# A nanobody against a putative TetR family regulator

## The starting interface

The starting design is a 113-residue nanobody that lies across a mostly helical surface of a putative TetR family transcriptional regulator from Sphingomonadaceae. The structures and binding outcomes here are all computational predictions, and nothing was measured in an experiment.

Target sequence: MARIQGLSQREQNKRNMRHAILKAARAKFEHAGIADTTMDEIAVAADVSRATLYNYFPSRSDIVAALVERMDDDFIALIYRHCDQPGSTAERIVALFTASARALEADADVTRRLVGISWQGWGGDIGVSRISRLMDAFVRLLGGPHGADDVRKDVDVRLIAEMLVSVYVGVIHNWYSADAYPLEKRLAAAGRVIAESVLAR

Starting nanobody: EVQLVESGGGVVQPGGSLRLSCVASRITFDTSFMAWYRQTPGNQRDWLATIGFWFYPDYADSVKGRFTVSRDNAKNTVYLQMNSLRPEDTALYYCRDLPNMYWGQGTLVTVSS

The two are predicted to dock like this:
Amino acid sequence: MARIQGLSQREQNKRNMRHAILKAARAKFEHAGIADTTMDEIAVAADVSRATLYNYFPSRSDIVAALVERMDDDFIALIYRHCDQPGSTAERIVALFTASARALEADADVTRRLVGISWQGWGGDIGVSRISRLMDAFVRLLGGPHGADDVRKDVDVRLIAEMLVSVYVGVIHNWYSADAYPLEKRLAAAGRVIAESVLAR
Amino acid sequence: EVQLVESGGGVVQPGGSLRLSCVASRITFDTSFMAWYRQTPGNQRDWLATIGFWFYPDYADSVKGRFTVSRDNAKNTVYLQMNSLRPEDTALYYCRDLPNMYWGQGTLVTVSS
């Protein structure tokens, strides 16, 4: 039986504390909104001193950036979940877009606020990094165990991934911008339309 | 060197309950998006549940309302609570670290009278 070895106890404790602070911040943002939540309130909710909180996150904006990264991480993992699903690549894209819409709408108030804040940074170096991570995940979905045979070969796969990112992000922007946007219906429909362009003839 | 070790499988009667555990090593567990899958002989692994950081836990329709996924980051462990088990739940159950695409070795659940 192989012995399992992980991070040092000190490193694990730091990661657990960072996680606890982010969970507390998310809960406070859900309850009171991002603008109305203070660093002191987050420290109290996370059961840490003010000094400890600032050692992990110098500002509220650093907490927000970390939460955006965690939201992106969850979406990328959702893409990876769909890489192995049976069916055509088109079916996996539609299933992914539908699942993502449901995940976003499950806690829509705080998620819309975080998306809105994250959008303001989309055009800079942060946005380039986020787009690159999403494109890499979509490239993997397009080349998954069932997808390589049914994906068109006359277009660079990275361009196809970029189109998928652009459609996804565009629909999310519309959802963020409108109060009564039917996200699941619109993402599913957009997924069906763009997925037709992915398939081999 | 990354290992995921499932445990808690066994034989149970229809309507019974089991709790599966998956212990992870050598991964950044607090950023991991973890999933449970199951496999019957001759079939692909079917997704059952996911648990991440931002998104709420999500479930396949076949297990929604009966299965609950949870995690304990201090113990690097993900749990699958399975209630109201049916004979069709008989399978080998796997946990998975989705960002790194790692699989566990599996734990067998048998639901029979």

Residues are numbered sequentially along each chain, not by an antibody scheme. In CDR2, the binder's F53, W54, F55 and Y56 present aromatic rings to the target, and the backbone at 53 to 55 hydrogen-bonds to target D74. CDR1 runs past target R15, H19 and R70, while CDR3 reaches target Y80, R81, D84 and R140.

Mutations are always in the binder. Each mutant is built on the working design, the best so far, and compared with it.

## CDR2 and the neighboring CDR1

F55Y+Y56N changes F55, which rests against target D74, F75 and A103, and Y56, which touches target A106 and hydrogen-bonds to D107. The pair is disfavored by the calculation. Y55 keeps the old contacts and adds target L78, but N56 loses the D107 bond and only grazes the surface. Asparagine may be too short here, or the tyrosine hydroxyl may suit its largely nonpolar surroundings poorly.

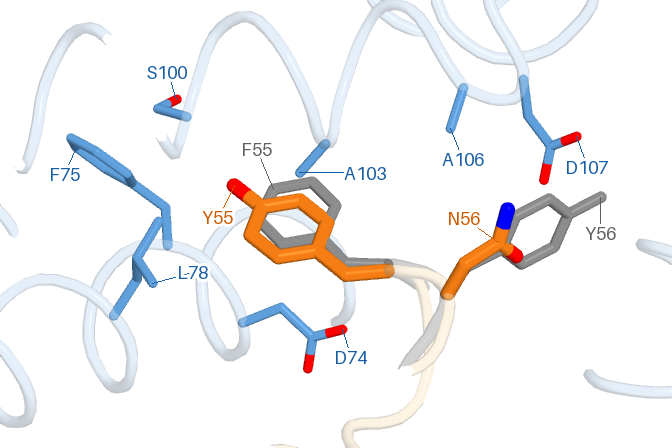
F55Y+Y56N near target D74, F75, A103, A106 and D107, with old side chains in gray, new ones in orange and target residues in blue. In every panel, a dashed line is a polar contact in that particular model; the text goes by what most predictions agree on, which may be fewer bonds.

D30S+Y56L replaces the same tyrosine along with D30, which touches target R15 and H19 and forms a salt bridge with R70. This is predicted to improve binding, and the mutant becomes the working design. S30 stays on target H19, and L56 still covers target A106 and D107. The lost salt bridge and D107 hydrogen bond are evidently dispensable, perhaps because water competes for such bonds, though the contacts do not explain the gain.

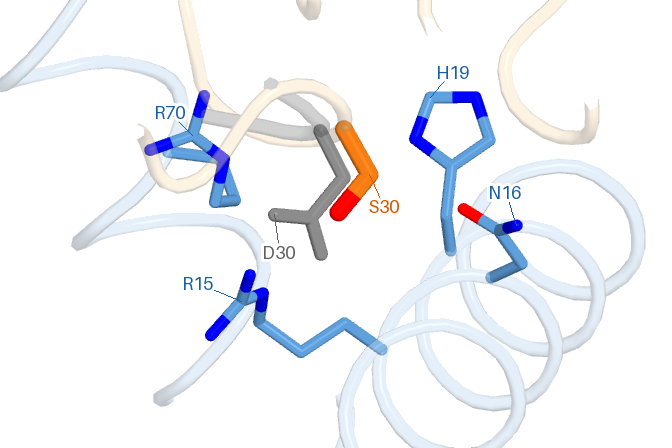
D30S beside target R15, N16, H19 and R70.

W54A+D58E removes a tryptophan that sits among target R26, L67, M71, V110 and L114 and hydrogen-bonds to T111. It also lengthens D58, the salt-bridge partner of target R81. The modelled interaction gets much weaker, and the nanobody can no longer be placed reliably. Emptying a hydrophobic pocket is the likelier cause, since glutamate keeps the charge, but neither mutation is tested alone.

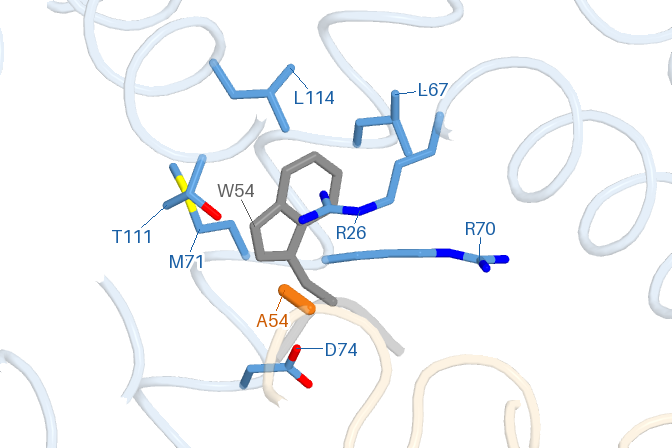
W54A among target R26, L67, M71, T111 and L114.

F33L+L56P alters F33 in CDR1, which lies on target D74 and A77, and L56, on target A106 and D107. The calculation disfavors it. L33 trades target D74 for L78, and P56 trades target D107 for A103. Proline also restricts the backbone, which may strain the loop just after the aromatic residues.

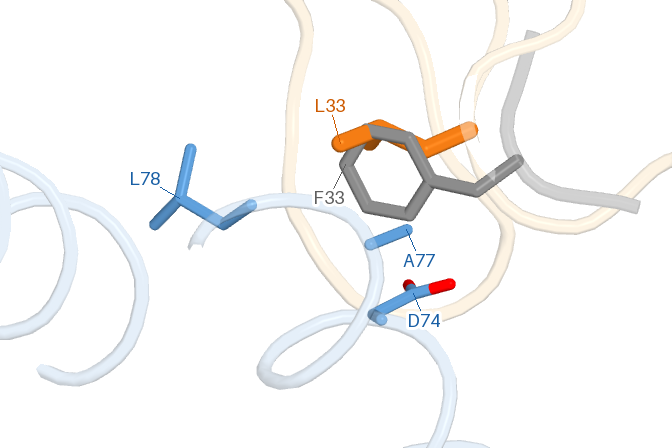
F33L with target D74, A77 and L78.

G52D+F55L puts an acid in place of G52, which just brushes target D74, and shrinks F55, on target D74, F75 and A103. Predicted binding is severely impaired, with no dependable binding mode. D52 would bring a negative charge close to target D74, and leucine lacks the flat ring face, so either could be responsible.

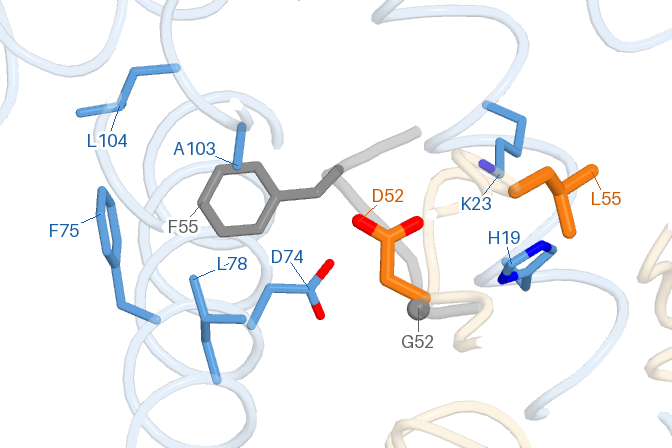
G52D+F55L laid onto the working design's pose, near target D74, F75, L78 and A103.

F33W+L98T enlarges the ring on target D74 and A77 and shortens L98, the CDR3 residue against target R81. The calculation strongly disfavors the combination. W33 keeps the old contacts and adds target D73, while T98 leaves target R81 for Y80. A bulky ring beside acidic residues may be awkward, and threonine probably covers the arginine's aliphatic stem less well than leucine.

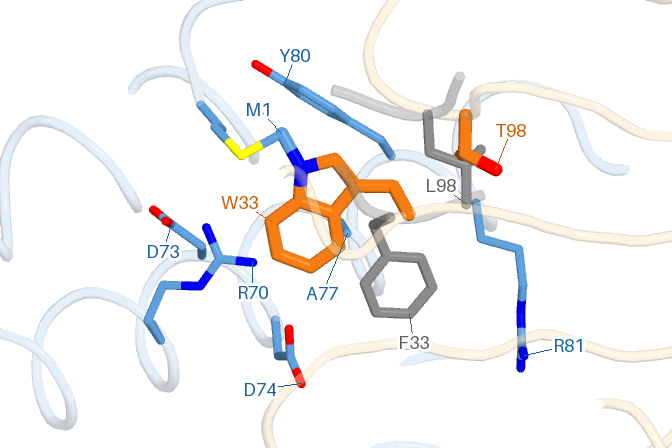
F33W+L98T with target D73, D74, A77, Y80 and R81.

## The CDR2 loop around target D74

F53G+F55L strips away the F53 ring, which spans target H19, L22, K23, L67 and R70, and again replaces the F55 ring by target F75 and A103. The modelled interaction weakens sharply, and the complex has no well-defined arrangement. The mutant gives up much nonpolar surface, and glycine may also loosen the backbone that binds target D74.

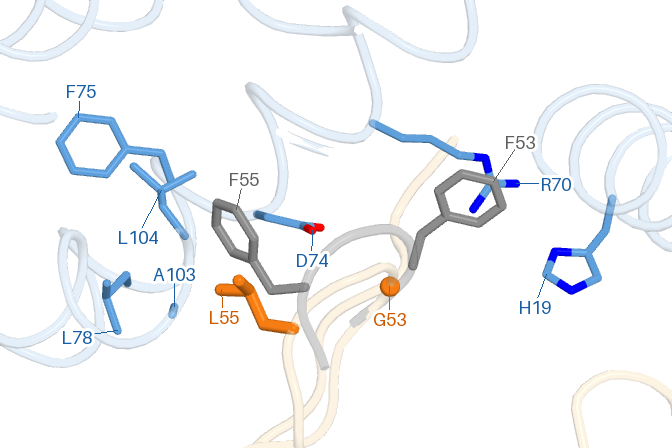
F53G+F55L near target H19, R70, D74, F75 and A103.

G52S+L56Y adds a small side chain at the glycine next to target D74 and restores tyrosine over target A106 and D107. It is heavily disfavored, and the model finds no convincing placement. Because the starting design docks with Y56, suspicion falls on S52. As with aspartate, there may be no room for a side chain, or the loop may need a backbone shape that favors glycine.

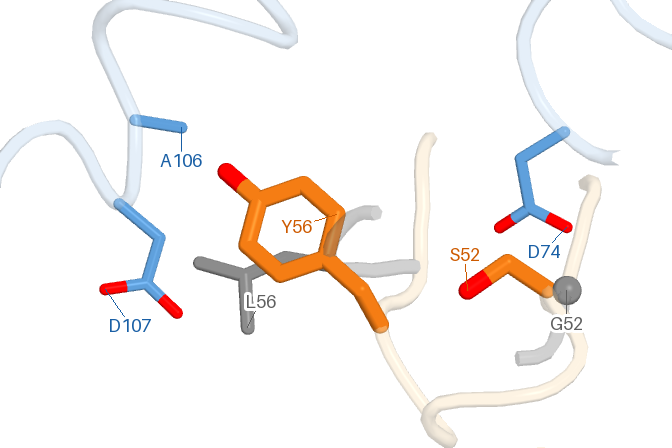
G52S+L56Y superimposed on the working design's pose, with target D74, A106 and D107.

F55T+R96K puts a small polar residue in place of the ring by target F75 and A103, and swaps the CDR3 arginine that pairs with target D84. A large loss of binding is predicted, and the docking becomes uncertain. Lysine preserves the charge, so the missing ring is the more plausible cause.

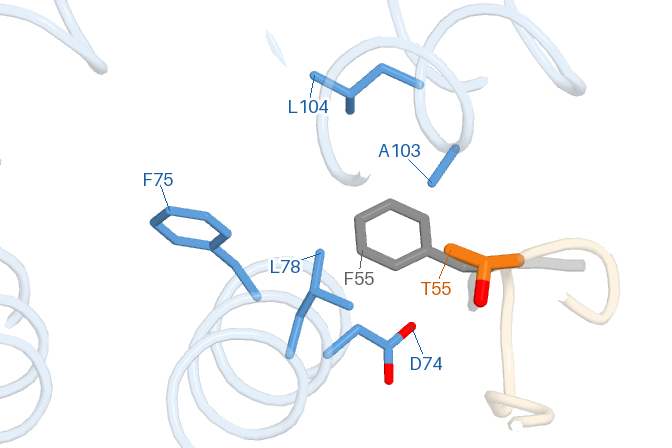
F55T beside target D74, F75, L78, A103 and L104.

F53G+F55Y again removes the ring lying between target H19 and R70, this time keeping an aromatic residue by target F75. The modelled interaction is far weaker, with no trustworthy pose. Y55 still allows docking in F55Y+Y56N, which points to the loss of F53 as the main problem.

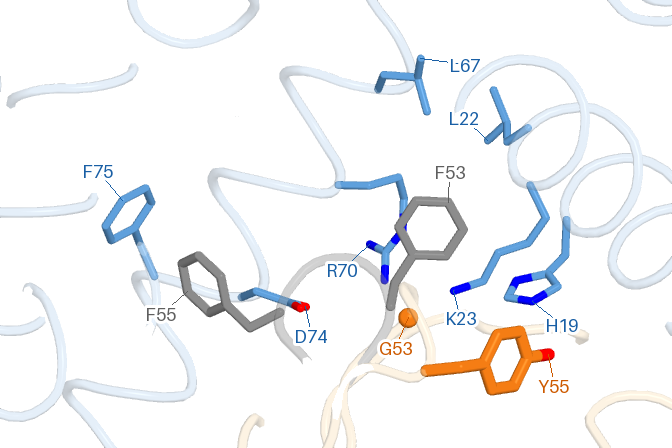
F53G+F55Y laid onto the working design's pose, with target H19, L22, K23, L67, R70, D74 and F75.

F53Q+R96Y offers that same F53 site an amide and removes the charge facing target D84. The calculation is strongly against it and cannot settle on a placement. Glutamine, like glycine, probably cannot replace a ring against target L22 and L67, although the lost salt bridge may contribute.

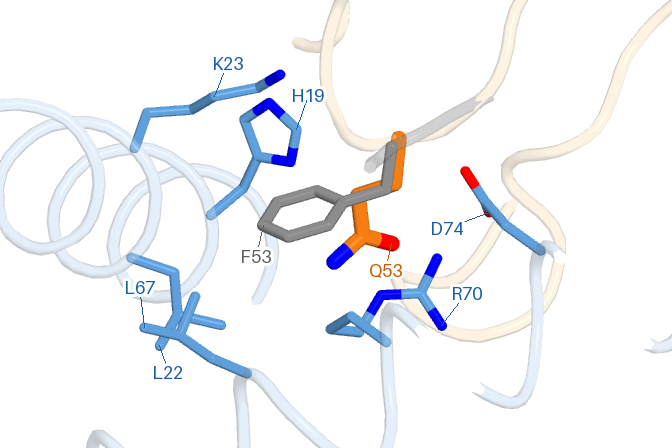
F53Q overlaid on the working design's pose, among target H19, L22, K23, L67 and R70.

## CDR1, CDR2 and CDR3 along the target's helices

T28S+F33V trims two CDR1 residues: T28, against target R15, and F33, on target D74 and A77. The modelled interaction gets stronger, and both mutations join the working design. S28 and V33 touch the same target residues as before, so the contacts offer no clear explanation. Compact valine may fit better than the larger leucine and tryptophan tried at 33, but S28 could equally account for the gain.

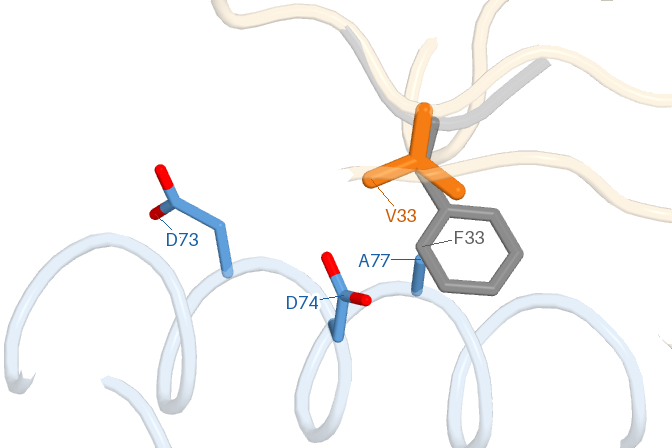
F33V with target D73, D74 and A77.

T50N+L98H changes T50, now only just reaching target R81, and L98, which now rests on target A77 and R81. This is predicted to impair binding greatly. Both new residues keep much the same contacts, while binder L56 slips off target D107. The contacts hardly explain so large a drop, though polar histidine, like threonine, may suit position 98 poorly.

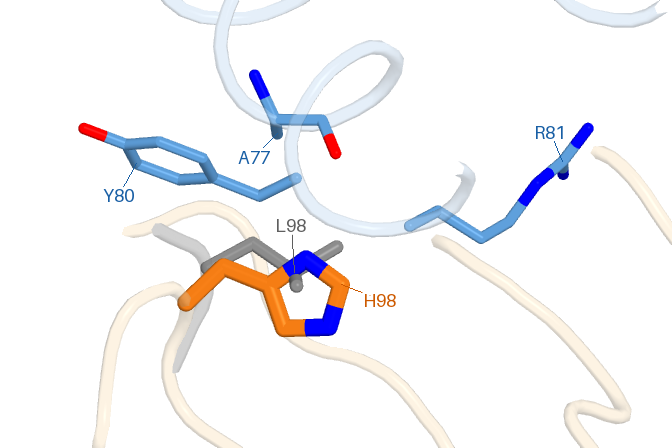
L98H against target A77, Y80 and R81.

F55I+M101Y replaces the ring on target D74, F75 and A103, and the CDR3 methionine against target R140. The modelled interaction becomes much weaker. I55 keeps only target D74, Y101 skims target D84 and R140, and binder W54 loses its hydrogen bonds to target R26 and T111. Hydrophobicity alone seems insufficient at 55, where the ring may also help seat the neighboring tryptophan.

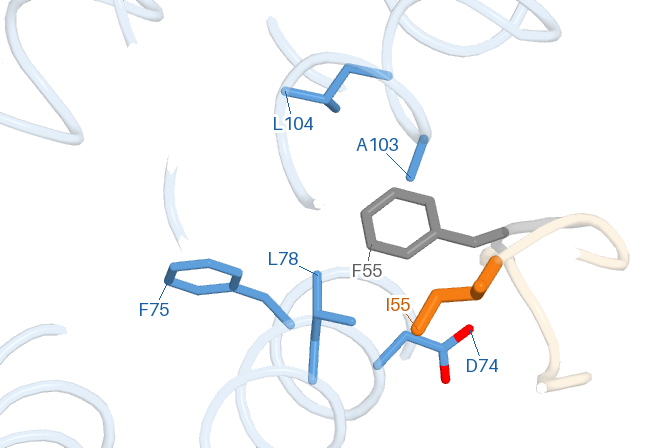
F55I near target D74, F75, L78, A103 and L104.

L56K+P99L changes the leucine over target A106 and D107, and the CDR3 proline touching target Y80. The calculation favors the pair, which is carried into the working design. K56 retains both contacts and hydrogen-bonds to the backbone of target A106, with its positive charge near acidic D107. L99 lies across target D73, I76 and A77, plausibly burying more nonpolar surface. Either mutation, or both, could supply the gain.

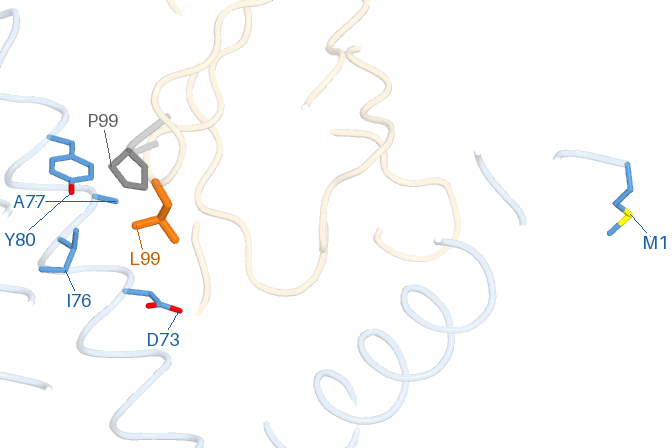
P99L with target D73, I76, A77 and Y80.

F55K+K56N puts a charge in place of the ring by target D74, F75 and A103, and shortens the lysine bonded to target A106. Binding is predicted to be impaired. K55 touches only target A103 and loses the backbone bond to D74, N56 makes no lasting contact, and binder W54 loses its bond to target T111. Asparagine again looks too short, and lysine appears a poor substitute for the ring.

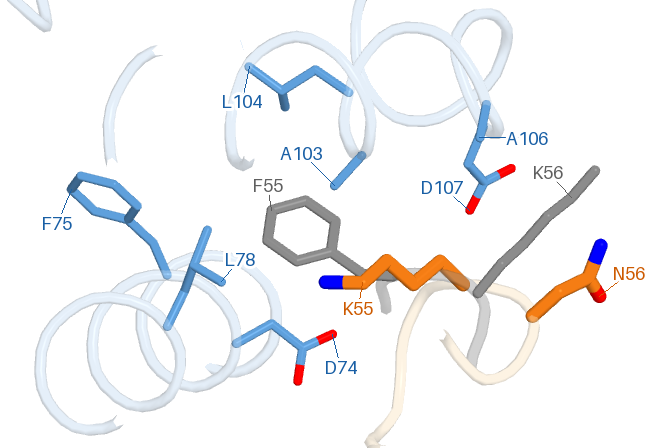
F55K+K56N near target D74, F75, A103, A106 and D107.

R26Y+L98M changes the binder's R26, now touching target I4, and L98, on target A77 and R81. Predicted binding is essentially unchanged, so the working design stays. Y26 has no stable partner, and binder S28 and S30 lose contact with target R15 and H19. M98 keeps the leucine's contacts and adds target Y80. Methionine seems an acceptable nonpolar substitute, although a gain there could be masking a loss in CDR1.

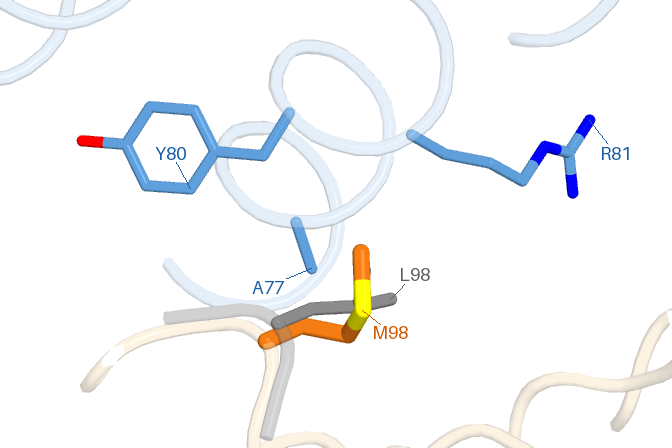
L98M against target A77, Y80 and R81.

## The complete interface

The best design is the one reached with L56K+P99L. Relative to the start it carries T28S+D30S+F33V+Y56K+P99L. The calculation favors it by a wide margin and places its interface with confidence.

Final nanobody: EVQLVESGGGVVQPGGSLRLSCVASRISFSTSVMAWYRQTPGNQRDWLATIGFWFKPDYADSVKGRFTVSRDNAKNTVYLQMNSLRPEDTALYYCRDLLNMYWGQGTLVTVSS

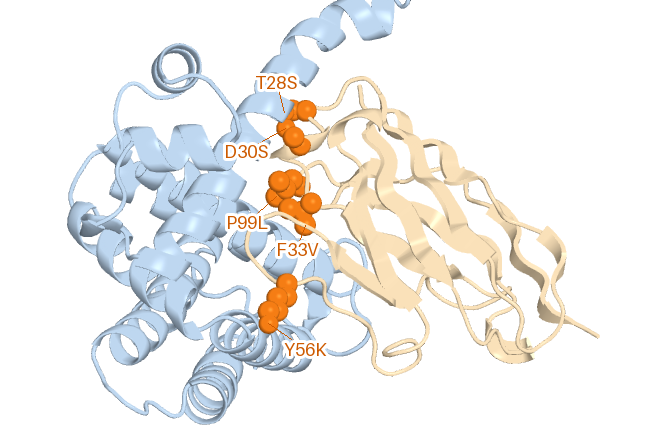
The whole final complex, with the target in pale blue, the binder in pale orange and the side chains that differ from the start as orange spheres.

## What the target wants from a binder

The predictions favor an intact G52, F53, W54 and F55 in CDR2. F53 covers target L22 and L67, W54 fills the pocket by target M71, V110 and L114 and hydrogen-bonds to T111, and F55 meets target F75 and A103. The backbone of these aromatic residues binds target D74. Every mutant that alters this stretch is disfavored, though each carries two mutations.

Around that core, the favored designs have small residues at binder 28, 30 and 33, and at 56 a side chain long enough to cover target A106 and D107, such as leucine or lysine. In CDR3 they have leucine at 98, where methionine seems tolerated, and leucine at 99 against target I76 and A77. They also retain M101 against target R140 and the salt bridges from binder D58 and R96 to target R81 and D84, whose individual value is untested.

The predictions argue against a side chain at 52, losing a ring at 53 to 55, asparagine or proline at 56, tryptophan at 33 and polar residues at 98.